Designing a helical minibinder against a Pseudomonas short-chain dehydrogenase

A methionine, M43, lay amid the largely helical site on this Pseudomonas short-chain dehydrogenase, its flexible side chain surrounded by both helices of a 93-residue minibinder. Around it ran a long, mostly nonpolar surface bordered by charged and polar groups. All structures and binding outcomes here were computed, and none was checked by experiment.

Target sequence: MNGYIPLHSTATEHPVLLIDSSASLVDLLVCADRRVRAIHKLMNSLSCMTARTADESDLFQIADIASLLLSDGVALLDVAQGKALQG

Starting binder sequence: RRRRRRDRDEIELKVAILELPKSLAKGSKDFLEDIREEIDDDDDDDDDPDDLFETIKKLAKFLEKIIKTLDRLIRFVRREQEERDRRRDRDDD

Folding the sequences together gives this model.
Amino acid sequence: MNGYIPLHSTATEHPVLLIDSSASLVDLLVCADRRVRAIHKLMNSLSCMTARTADESDLFQIADIASLLLSDGVALLDVAQGKALQG
Amino acid sequence: RRRRRRDRDEIELKVAILELPKSLAKGSKDFLEDIREEIDDDDDDDDDPDDLFETIKKLAKFLEKIIKTLDRLIRFVRREQEERDRRRDRDDD
């Protein structure tokens, strides 16, 4: 084990994006926080722009962006959880 | 003996670290399902801009709670790390 955890745990031959599990608990949490805040800002902006200009293509793009960053946040928080439990 | 008023906060934050990944995953999944339903079921309902708007607001409110918890957790962990670093400086003699 080399201290790297795949960001995405699906069955790929070689995961490309990895989380360095030796990173400090603070760094892992801050990294997750940035992803969550990015989507929070996006949602607030969309709420202010009024949805009348949004169409089905926009909805798919919004969902894809949120899925990407929030799943990254989940993966980072999973690693942070494991590190915190080890003491 | 030092008072342990902060023990309740520490326990609360440990519970948060256990639950944050599951909570965020569920909130993200719920958002995606709500968006998917609004695309698939719009045929029967004229009022789809309001549904989308409420779905966006719902996620924003949820993420605000996650961020507040993360901020508290980050501050807590930073304090513990600073306290440990001060002890190392003292013990290196």

Each trial edited the incumbent, meaning the best design so far, and was compared with it. Edits always refer to binder residues.

1. L52→F changed a leucine in the binder's second helix that rested against target L59. The variant was predicted to bind more tightly and became the incumbent. The phenylalanine kept that contact and also reached target I62, although binder I66 lost touch with target V36. The larger ring probably covered nonpolar surface that leucine had left open.

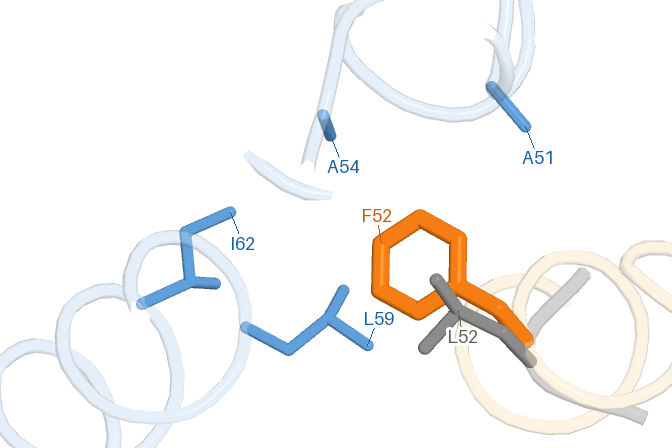
L52→F beside target A51, A54, L59 and I62, with the old side chain in gray, the new one in orange and target residues in blue. Dashes in these pictures mark polar contacts in a single prediction; the text follows the consensus of the predictions, so the two can differ.

2. I56→V shortened a second-helix side chain that lay against target M43, L46 and S47. Predicted binding was essentially unchanged, and the incumbent stayed. Valine reached the same residues, suggesting that isoleucine's extra carbon contributed little.

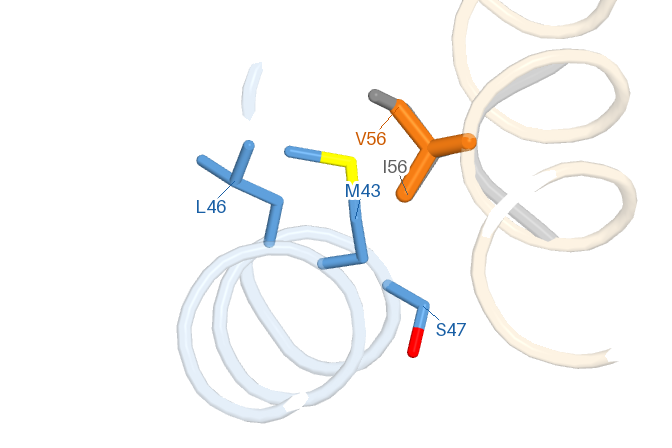
I56→V with target M43, L46 and S47.

3. R78→K exchanged one positive residue for another late in the second helix, where arginine leaned on target V26. The variant was predicted to bind about as well and was not kept. Lysine also met target V26, presumably because either residue could offer a hydrocarbon stem to a valine.

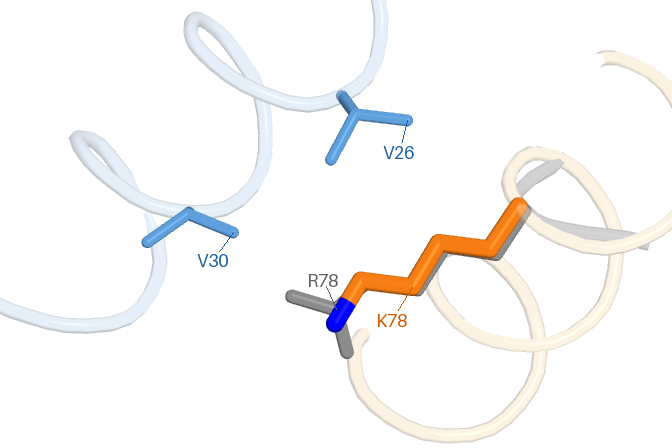
R78→K near target V26 and V30.

4. F53→W enlarged a second-helix ring that touched target S47 and T50. This made no appreciable difference to predicted binding, so phenylalanine remained. Tryptophan held on to target S47 but traded T50 for L46, apparently shifting the contact without improving it.

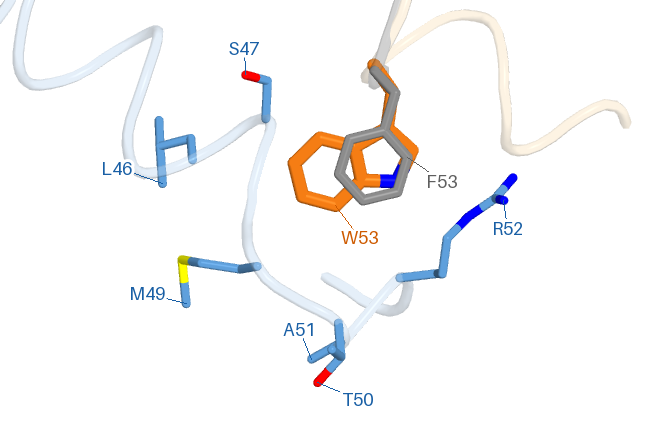
F53→W among target L46, S47, T50 and their neighbors.

5. L20→F + D71→Y + I74→A altered both helices. Binder L20 only grazed target L77, D71 formed a salt bridge with target R37 while sitting near the like-charged D33, and I74 nestled against target L29, V30 and D33. The variant was predicted to bind far more weakly and was discarded. No reliable bound arrangement emerged. Removing both the salt bridge and a substantial nonpolar side chain was a plausible cause, but the edits could not be judged separately.

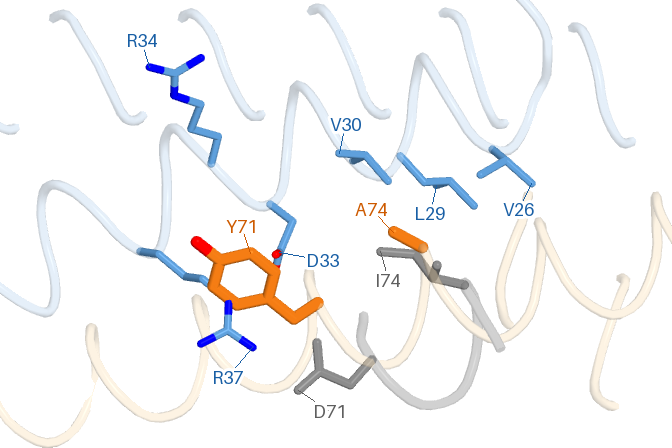
I74→A + D71→Y, superimposed on the incumbent's pose, near target L29, V30, D33 and R37.

6. V77→M lengthened a residue late in the second helix that touched target L25 and V26. The variant was predicted to bind more weakly, and valine stayed. Methionine retained only the contact with target L25; its long chain may have been unable to settle into this spot.

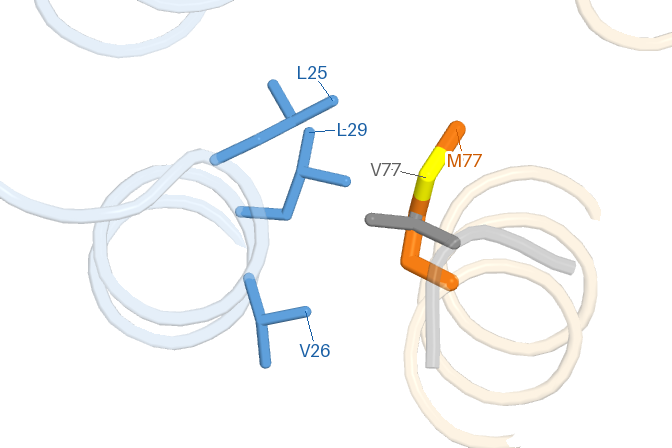
V77→M with target L25, V26 and L29.

7. L18→N put a polar group in the first helix, where leucine contacted target Q81 and L85 and made a backbone hydrogen bond to Q81. Predicted binding stayed about level, leaving the incumbent in place. Asparagine hydrogen-bonded to target Q81, while the leucine's packing and binder I17's backbone bond to Q81 disappeared. The new polar contact may have offset those losses.

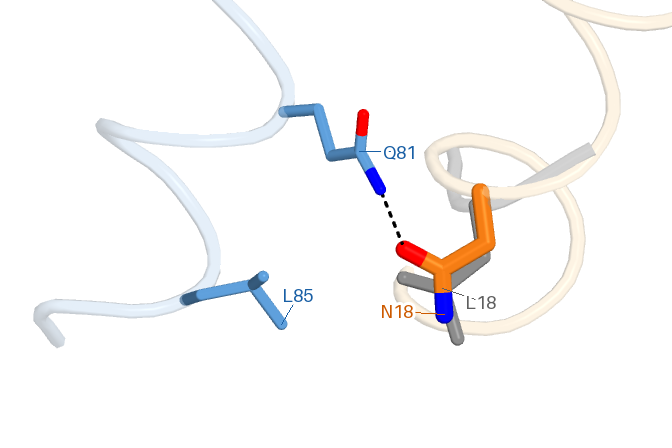
L18→N beside target Q81 and L85.

8. L24→A + L70→R + I74→A replaced three aliphatic residues. In the first helix, L24 sat against target V36, G73 and V74; in the second, L70 touched target D33 and I74 met target L29, V30 and D33. Binding was predicted to be much weaker, and the variant was dropped. It could not be placed on the target with confidence. Stripping nonpolar bulk from both helices probably outweighed any attraction between arginine and target D33, although no single edit could be blamed.

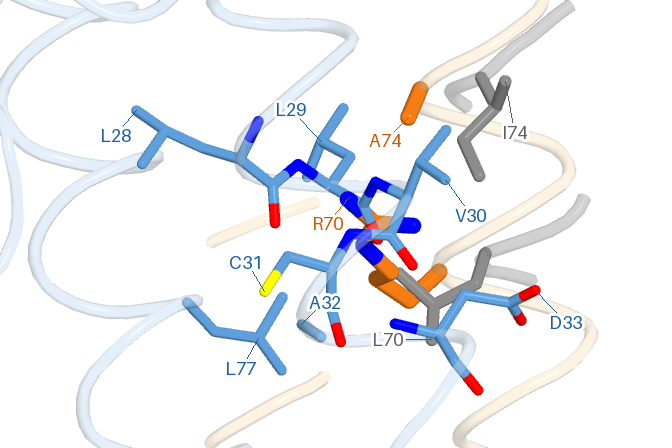
L70→R + I74→A, overlaid on the incumbent's pose, near target L29, V30, A32 and D33.

9. L63→W introduced a large ring midway along the second helix, where leucine fitted against target V36, I39 and H40. This edit alone was predicted to make the binder bind far more weakly, and it was rejected. Tryptophan kept target I39 but exchanged V36 and H40 for M43 and L70. Nearby, binder I56 lost target L46 and binder L59 lost target M43. Despite some new contacts elsewhere, the ring seemed too bulky for the central packing.

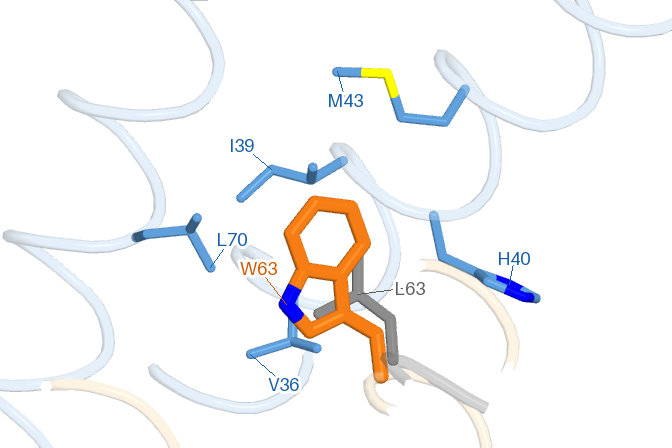
L63→W among target V36, I39, H40, M43 and L70.

10. V77→A trimmed the valine facing target L25 and V26. The variant was predicted to bind about as tightly as the incumbent, which was retained. Alanine still touched both residues, while binder L20 gained contact with target L77, and binder I66 and L70 with target V36. A small side chain evidently sufficed where methionine had fitted poorly.

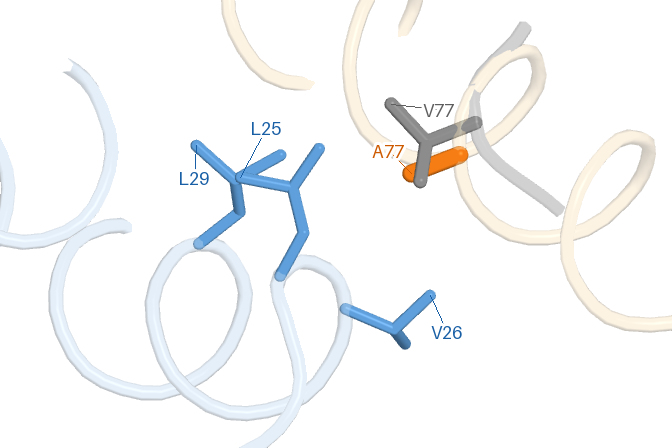
V77→A with target L25, V26 and L29.

11. F52→E + A60→E + I74→F all fell in the second helix. Binder F52 covered target L59 and I62, A60 barely reached target H40, M43 and N44, and I74 met target L29, V30 and D33. The combination was predicted to bind much more weakly and was set aside. Binder E52 lost target I62, while E60 packed against target M43 and N44 and hydrogen-bonded to S47. Binder F74 kept the isoleucine's partners, but V77 and R78 lost target L25 and V26, respectively. Charges beside nonpolar surface, or a ring lifting the helix end, could each have contributed.

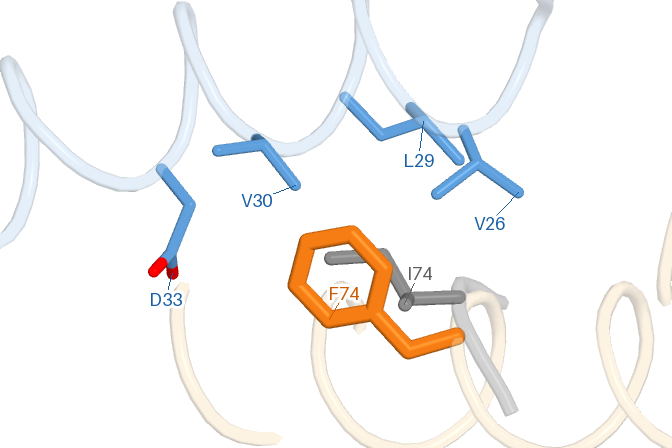
I74→F near target V26, L29, V30 and D33.

12. L24→M changed the first-helix leucine lodged against target V36, G73 and V74. The variant was predicted to bind more weakly, so leucine remained. Methionine kept those partners and added target L70 and L77, so the contacts did not explain the decline. Its greater flexibility may have carried a cost.

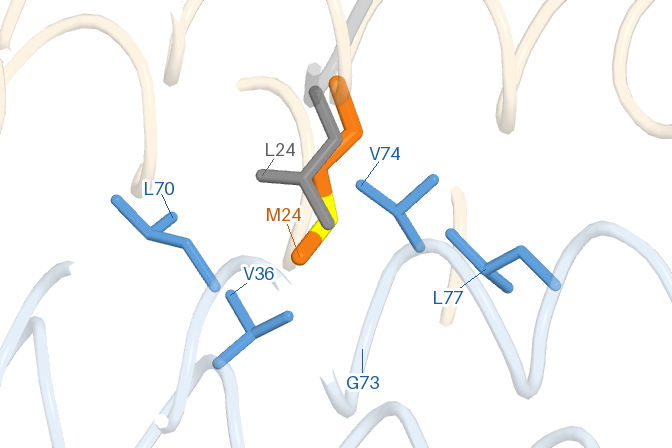
L24→M among target V36, L70, G73, V74 and L77.

13. I56→H placed an imidazole where isoleucine touched target M43, L46 and S47. Weaker binding was predicted, and the edit was not adopted. Histidine lost target S47, and amid other rearrangements binder L24 lost target V36 and binder L32 lost target A63. Since valine had been tolerated, the ring's polarity or shape probably suited this nonpolar patch poorly.

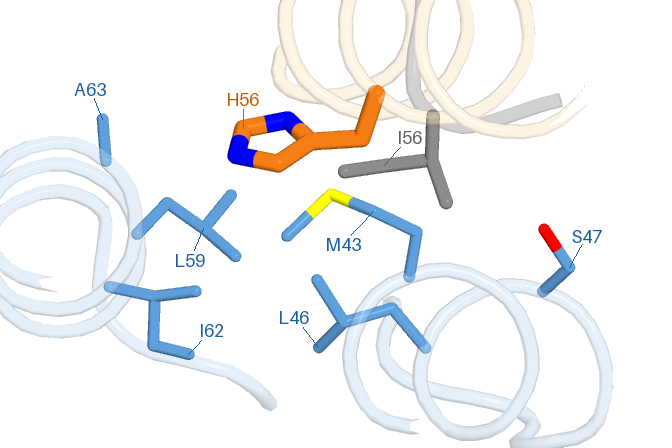
I56→H with target M43, L46, S47 and I62.

14. V77→I added a carbon to the side chain against target L25 and V26. Predicted binding held steady, and the incumbent stood. Isoleucine preserved both contacts, and binder I66 regained target V36. Together with the alanine and methionine results, this suggested that compact side chains were interchangeable here, whereas a longer reach was unfavorable.

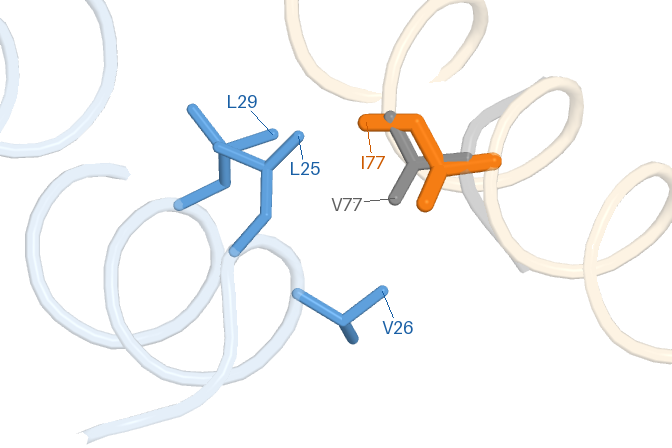
V77→I with target L25, V26 and L29.

15. L18→F + F52→V + L63→M changed residues that contacted, respectively, target Q81 and L85; target L59 and I62; and target V36, I39 and H40. The variant was predicted to bind far more weakly and was abandoned. Binder F18 lost target L85 and V52 lost target I62, while M63 kept its partners and added target L70. Binder L24 also shifted from target V36 to L70, and I17 lost its backbone bond to target Q81. Reduced coverage at position 52 and disturbed central packing were both possible causes.

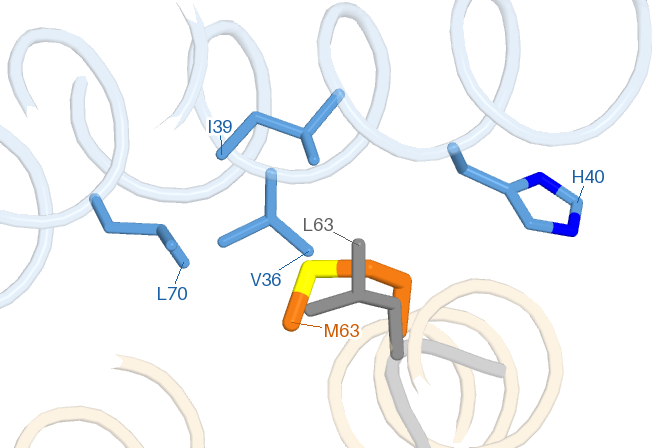
L63→M among target V36, I39, H40 and L70.

16. P21→A + D42→M + D43→H altered the first helix, where the proline touched target L77 and neither aspartate made a steady contact. The variant was predicted to bind more tightly and became the incumbent. Alanine kept target L77, binder M42 packed against target D55, E56 and L59, and binder H43 hydrogen-bonded to target E56. Binder K14, L20 and I66 also gained contacts, although the backbone bonds to target Q81 and binder L18's contact with target L85 were lost. Removing negative charge near target D55 and E56, extending the interface and replacing a helix-disrupting proline might all have helped; their shares were unresolved.

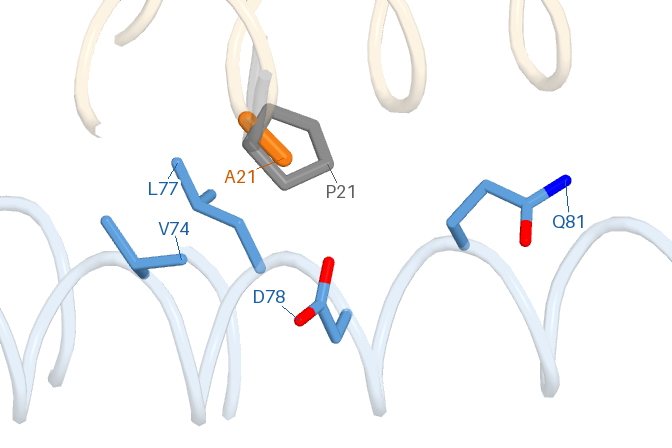
P21→A near target V74, L77, D78 and Q81.

The best design overall carried P21→A + D42→M + D43→H + L52→F. It was predicted to bind more tightly than the starting binder, with a confidently modelled interface.

Final binder sequence: RRRRRRDRDEIELKVAILELAKSLAKGSKDFLEDIREEIDDMHDDDDDPDDFFETIKKLAKFLEKIIKTLDRLIRFVRREQEERDRRRDRDDD

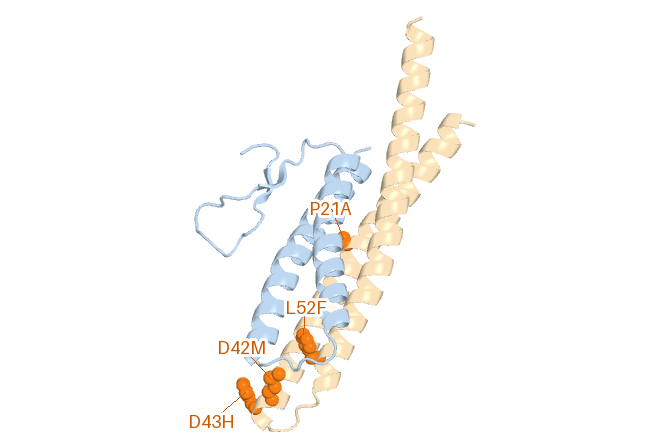
The final complex, with the target in pale blue, the binder in pale orange and side chains that differ from the start as orange spheres.

The predictions favored a closely fitted nonpolar face spanning both binder helices. Its center preferred leucine at binder position 63, against target V36, I39 and H40, and at position 24, against target V36, G73 and V74. Position 56 suited isoleucine or valine beside target M43 and L46, and position 52 benefited from phenylalanine over target L59 and I62. Binder I74 and the salt bridge from D71 to target R37 appeared worth preserving, though neither was tested alone.

Toward the edges, the predictions accepted alanine, valine or isoleucine at binder position 77 and tolerated the single substitutions at 18, 53 and 78. As a set, they favored alanine at 21 with methionine and histidine in place of the aspartates at 42 and 43, near the target's acidic D55 and E56. They argued against tryptophan at 63, histidine at 56, methionine at 24 or 77, and removing nonpolar bulk from both helices at once.